How can a small protein grip a surface where greasy side chains, exposed backbone and charged groups lie close together? That is the problem posed by this site on a transcription regulator PadR N-terminal domain-containing protein from a Thermoproteota archaeon.

Target sequence: MAPGRGPEMGRRWRWGARGAGLYGLYPTLVLLMISKGHTHGYEIKRRIEELTGSPLPEGLIYVTLRRLEASGLVVSTPVPGDPRGKRVYQLTPAGWQVLSARLAELRAMKGFIDAVLRFYEGGP

Starting minibinder, 70 residues: QSHYYFLGIFFESKEDFVDFMKEVIEIEAKKRGFTPKQLKAFLKSLEEHPEDFQSYEDFEKQFKKYKKLQ

Structure prediction before any mutation:
Amino acid sequence: MAPGRGPEMGRRWRWGARGAGLYGLYPTLVLLMISKGHTHGYEIKRRIEELTGSPLPEGLIYVTLRRLEASGLVVSTPVPGDPRGKRVYQLTPAGWQVLSARLAELRAMKGFIDAVLRFYEGGP
Amino acid sequence: QSHYYFLGIFFESKEDFVDFMKEVIEIEAKKRGFTPKQLKAFLKSLEEHPEDFQSYEDFEKQFKKYKKLQ
Repeated sequence: MAPGRGPEMGRRWRWGARGAGLYGLYPTLVLLMISKGHTHGYEIKRRIEELTGSPLPEGLIYVTLRRLEASGLVVSTPVPGDPRGKRVYQLTPAGWQVLSARLAELRAMKGFIDAVLRFYEGGP
Repeated sequence: QSHYYFLGIFFESKEDFVDFMKEVIEIEAKKRGFTPKQLKAFLKSLEEHPEDFQSYEDFEKQFKKYKKLQ
């Protein structure tokens, strides 16, 4: 559903577009974790910390999620009966397209890095 | 300073960075039991010296500093 569209929405949903905190690798990691079924803020935070090996402030995840939702890249629904208002997050179609475009950019960069390192390691 | 970032997030302006970080700080300060006076001083420091908040280490140093304010 979301995969298969190019970055045609990239101009309207640019990394960092309009909203501070939407540009860069961290917002991409948040979208990625949601795409993998990590739908709660605390779980998303934990998974990113595991992946990167670096601690994150709890406020960082919640501000980022709020801004991604305000930009139309995710939607949330409250968990029924949760007294703290815990929310479950899902990607919108726009969120899937942004994630796909960003991952394609990362794959291209990986290919470039691999070529450079292979050249160094292989010599003439 | 012409650019601002925090933990792999890039900001196009000082205003965007400060607005984002204020929201983060408010959440974290509440969890850490900051008084209104401590929070106000911390947020003022962010507004005046945003360059001091660009790494996780910087962020934590500022929390420790302003937690000691009486």

All structures and effects on binding described here are computed, not measured. Each trial mutates the binder and is compared with the best design so far.

## Trial 1

What follows from E12H in a loop and E28K in helix 1?

The pair is predicted to weaken binding, and no reliable pose emerges. Binder Glu12 has no steady contact, whereas Glu28 hydrogen-bonds to the backbone of target Glu58 and Gly59. Lysine probably suits that role poorly, though neither mutation is isolated.

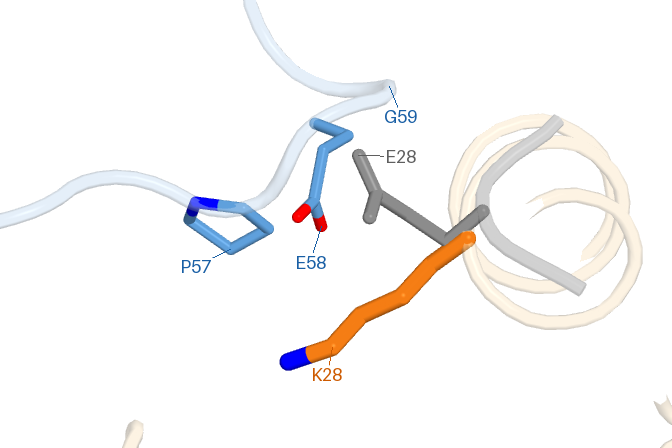
E28K beside target Pro57, Glu58 and Gly59, with the old side chain gray, the new one orange and target residues blue. Here and below, any dashes link polar atoms that lie close in one sampled model; the text goes by what most predictions agree on, which may be fewer bonds.

## Trial 2

How do Y5E in strand 1 and L7R in the following loop fare?

Together they are expected to enhance affinity, and both are kept. Binder Leu7 rests on target Pro57 and Leu60; arginine meets Leu56 and Leu60 and hydrogen-bonds to the Pro55 backbone. Binder position 5 has no steady contact either way, but may still share the credit.

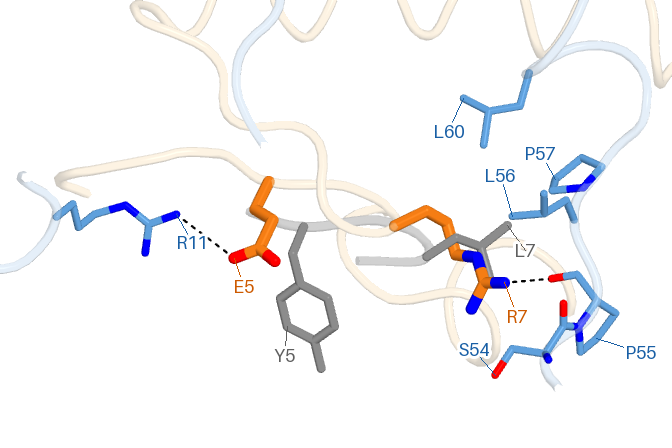
L7R and Y5E with target Pro55, Leu56, Pro57 and Leu60.

## Trial 3

What does the loop mutation G8D do?

The modelled interaction gets weaker. Binder Gly8 forms a backbone hydrogen bond with target Leu25, while aspartate lies against target Gly24 in a different pose. A side chain here may disturb backbone pairing.

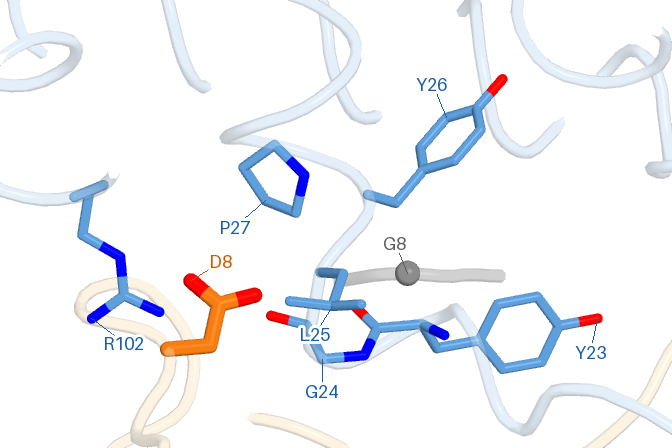
G8D near target Gly24 and Leu25, with the old binder laid onto the new pose.

## Trial 4

What happens when E28D shortens an acid in helix 1?

It is predicted to stabilize the complex and is carried forward. Binder Asp28 gives up glutamate's packing against target Gly59 but retains Pro57 contact and the hydrogen bonds to Glu58 and Gly59. A shorter, less flexible arm may hold its carboxylate more steadily at the start of this target helix.

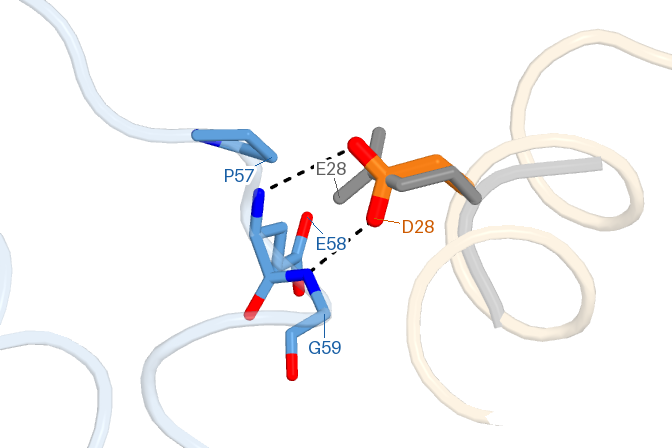
E28D with target Pro57, Glu58 and Gly59.

## Trial 5

How does the binder respond to I9V in strand 2 with F20R in helix 1?

Affinity is expected to fall sharply, and the pose becomes uncertain. Beforehand, binder Ile9 touches target Tyr26, Pro27 and Leu60, and binder Phe20 covers target Leu60, Val63 and Arg67. Either mutation could spoil this largely nonpolar fit.

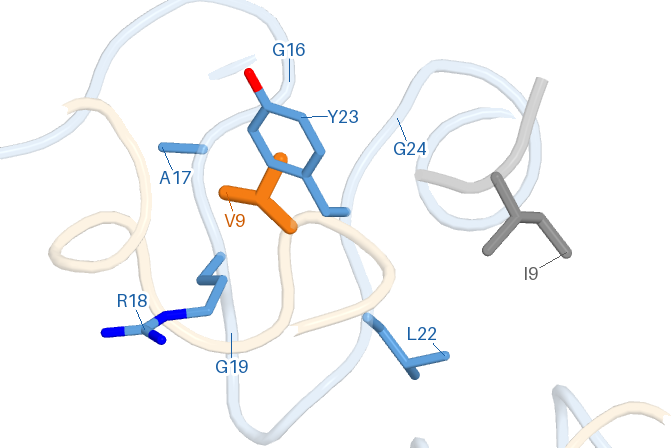
I9V laid onto the earlier pose, near target Leu22, Tyr23 and Gly24.

## Trial 6

What about F20E alone?

It is predicted to destabilize the complex greatly, leaving no dependable pose. The likely cost is putting a charge where a ring covers target Leu60 and Val63, even with the target's positive Arg67 nearby.

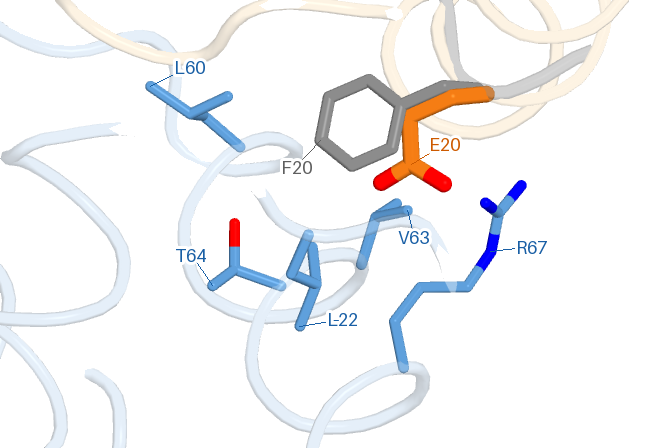
F20E laid onto the earlier pose, near target Leu60, Val63 and Arg67.

## Trial 7

What comes of D28N, which swaps an acid for an amide?

The modelled interaction gets much weaker. Binder Asn28 still hydrogen-bonds to target Glu58 but loses the Gly59 bond and Pro57 contact. Since size barely changes, this suggests that the backbone NH groups opening the target helix prefer a negative group with two accepting oxygens.

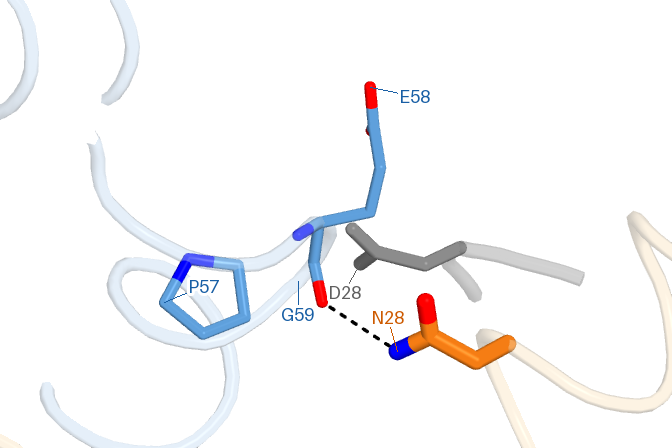
D28N with target Pro57, Glu58 and Gly59.

## Trial 8

How does E12P affect the design?

Predicted binding stays about the same, and the mutation is not kept. In its loop, binder Glu12 only grazes target Arg18, and proline makes no steady contact, so little appears to be lost.

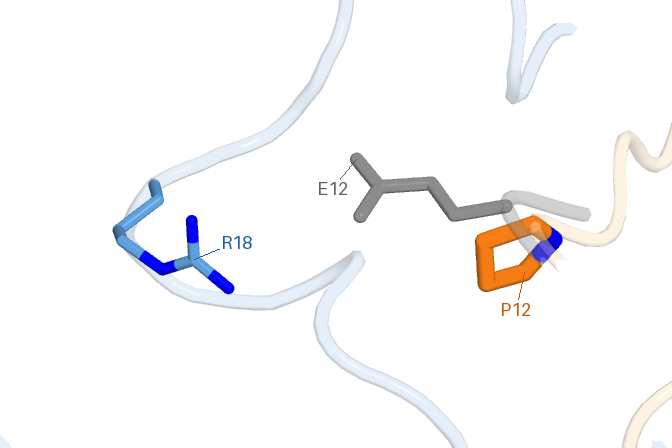
E12P with target Arg18.

## Trial 9

What results from F20V, a smaller nonpolar side chain in helix 1?

It is expected to reduce affinity. Valine reaches target Arg67 but no longer Leu60 or Val63, and binder Arg7, Ile9 and Asp28 also lose packing. Nonpolar character apparently needs enough reach to go with it.

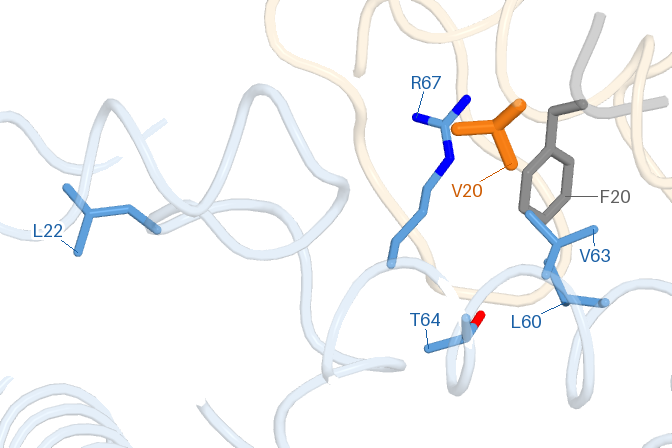
F20V with target Leu60, Val63 and Arg67.

## Trial 10

What is the effect of D19I in helix 1?

Expected affinity hardly moves, so binder Asp19 stays. Both side chains merely brush target Arg67. A new hydrogen bond from binder Glu12 to target Tyr23 brings no evident net gain.

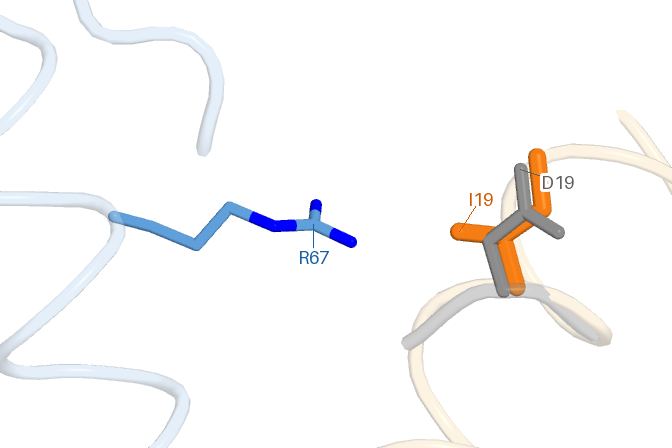
D19I with target Arg67.

## Trial 11

What happens when V24F adds a ring to helix 1?

This is predicted to diminish binding severely. Phenylalanine keeps valine's contacts with target Gly59, Leu60 and Val63 and adds Pro57, while binder Ile9 and Phe20 gain target Leu22. The contacts do not explain the loss, though crowding is possible.

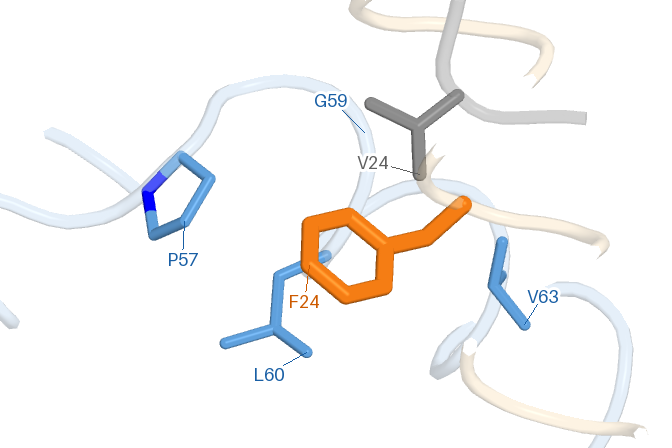
V24F with target Pro57, Gly59, Leu60 and Val63.

## Trial 12

How do the loop mutations G8F and E12A fare together?

They are predicted to destabilize the complex. The pose shifts, and binder position 8 trades backbone bonds with target Leu25 and Tyr26 for packing against Leu25 and Met109. Binder Phe6 loses its packing and Arg7 its hydrogen bond, though Lys14 gains target Trp13. Binder Ala12 makes only glancing contact. The resemblance to G8D points to position 8, without proving it.

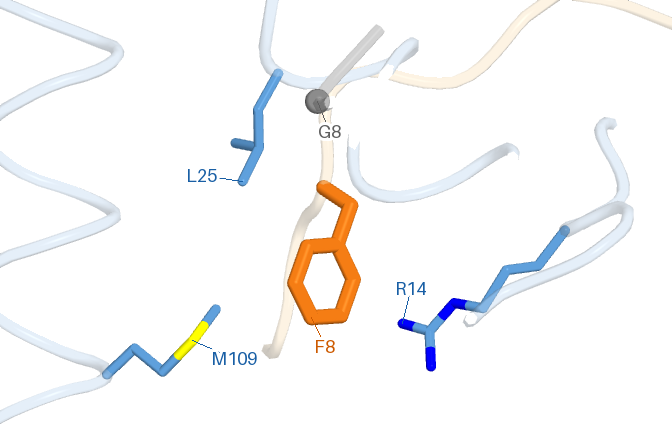
G8F near target Leu25 and Met109, with the old binder laid onto the new pose.

## Trial 13

Where does V24S, a small polar replacement, lead?

Serine is predicted to weaken binding. It touches target Gly59 and hydrogen-bonds to the Leu60 backbone, but gives up valine's packing against Leu60 and Val63. Binder Gly8 also loses its bond to target Tyr26. The new polar contact seems insufficient compensation.

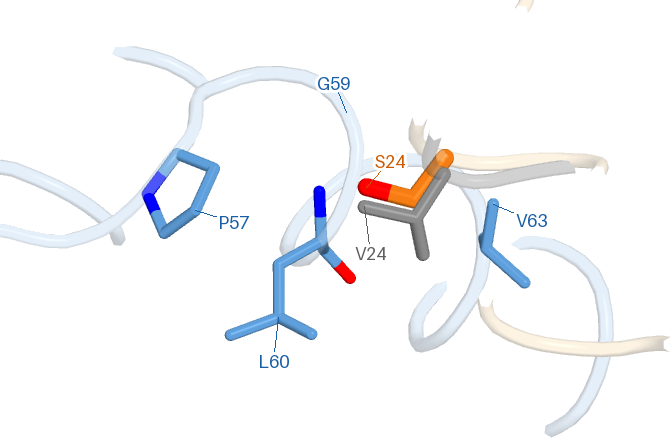
V24S with target Gly59, Leu60 and Val63.

## Trial 14

What do D16N and I27S, both in helix 1, bring?

The combination is expected to reduce affinity greatly. Binder Asp16 loses its salt bridge to target Arg67 on becoming asparagine, and serine scarcely reaches target Gly59, where binder Ile27 normally rests. Either loss, or both, could be responsible.

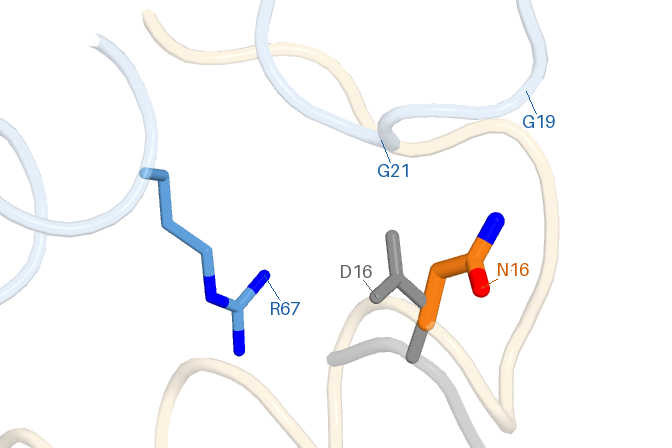
D16N with target Gly21 and Arg67.

## Trial 15

What follows when E23A trims a side chain in helix 1?

The modelled interaction is essentially unchanged, and binder Glu23 is retained. Alanine keeps contact with target Val63 but drops the salt bridges to Arg66 and Arg67. Those bridges may add little because water competes for the charges.

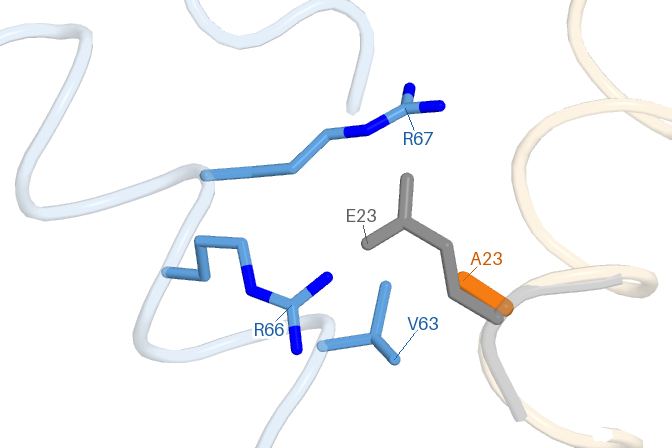
E23A with target Val63, Arg66 and Arg67.

## Trial 16

How does F10L in strand 2 compare?

Predicted binding holds roughly level, so binder Phe10 remains. Leucine loses the ring's packing against target Tyr23 and Gly24 but preserves the backbone hydrogen bond with Tyr23, which may be what matters more.

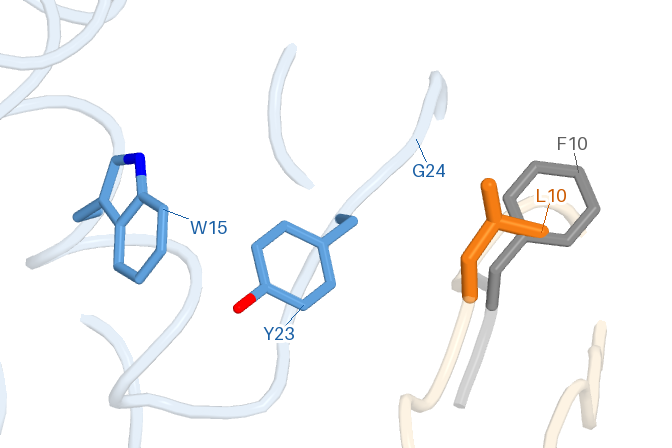
F10L with target Tyr23 and Gly24.

## Trial 17

What about F10H in strand 2 with D19Y in helix 1?

A large loss of binding is predicted. Binder His10 lacks the backbone bond and packing with target Tyr23, and binder Gly8 loses its bond to target Tyr26. Binder Tyr19 gains contact with target Arg18 and Arg67. Disrupted backbone pairing is a plausible cause, but the mutations are not separated.

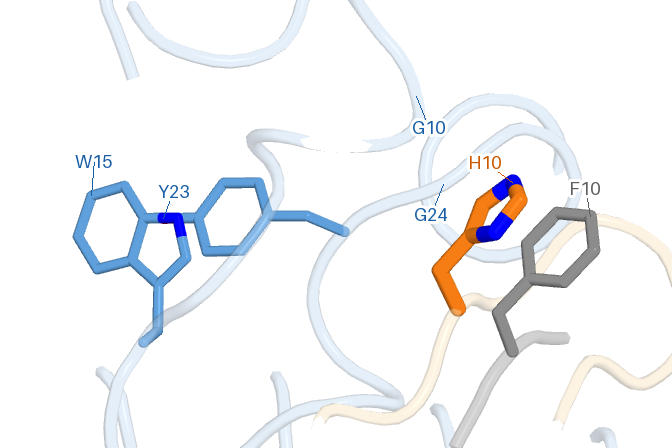
F10H with target Trp15, Tyr23 and Gly24.

## Trial 18

What does F20H, a polar ring in helix 1, do?

It is predicted to weaken binding sharply. Histidine still touches target Val63 and Arg67 and adds a hydrogen bond to Arg67, but leaves Leu60. Binder Phe10 also loses its backbone bond to target Tyr23. Like the other replacements here, this suggests a need for nonpolar bulk.

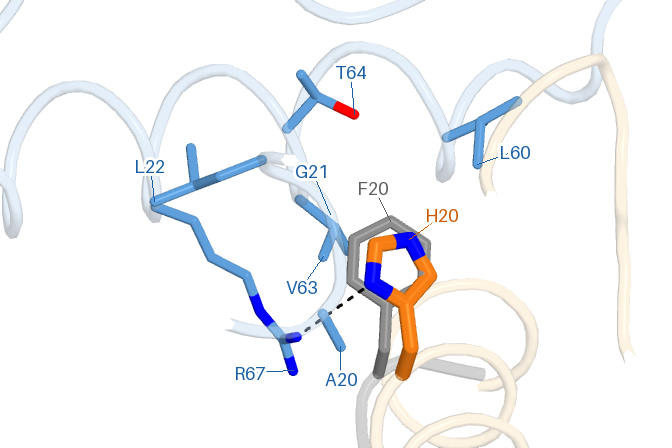
F20H with target Leu60, Val63 and Arg67.

## Trial 19

What comes of R7A in the loop between the strands?

Alanine is predicted to boost binding and is kept. It gives up arginine's hydrogen bond to target Pro55 and only skims Tyr26, Leu56 and Leu60, while binder Asp28 gains packing against target Glu58. The contacts offer no clear explanation, though a small residue may let the loop settle more easily.

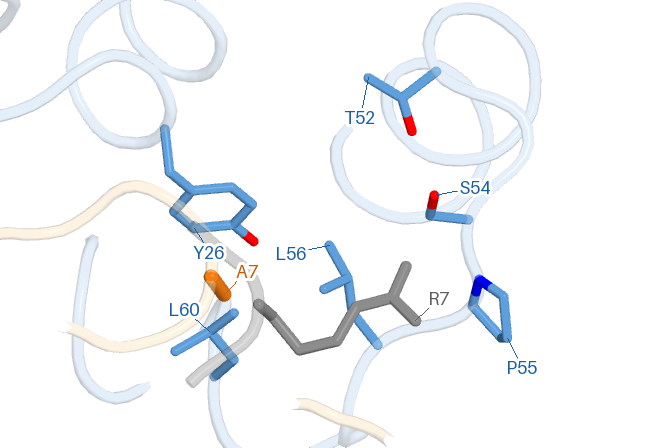
R7A with target Tyr26, Pro55, Leu56 and Leu60.

## What this target wants

The best design overall carries Y5E, L7A and E28D. It is predicted to bind far more strongly than the start, with a confidently modelled interface.

Final sequence: QSHYEFAGIFFESKEDFVDFMKEVIEIDAKKRGFTPKQLKAFLKSLEEHPEDFQSYEDFEKQFKKYKKLQ

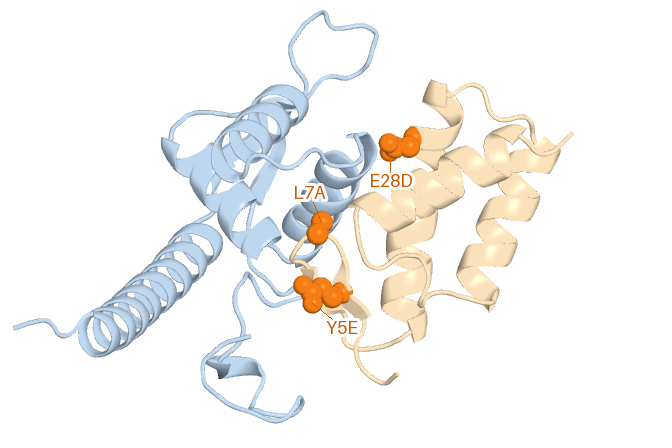
The final complex, with the target pale blue, the binder pale orange and side chains that differ from the start as orange spheres.

The predictions favor a short acid at binder position 28, facing the backbone of target Glu58 and Gly59. Over target Leu60 and Val63, they favor a large nonpolar ring at binder position 20 and a compact nonpolar side chain at 24. They also favor backbone pairing from binder Gly8 and position 10 to target Tyr23, Leu25 and Tyr26, with alanine the best residue tried at binder position 7. Binder Asp16 and Ile27 seem worth keeping, though they are tested only together, while positions 12, 19 and 23 tolerate the single mutations tried.

In the binder, the predictions argue against an amide at 28, charged, polar or small residues at 20, a bulky ring or serine at 24, and replacing Gly8.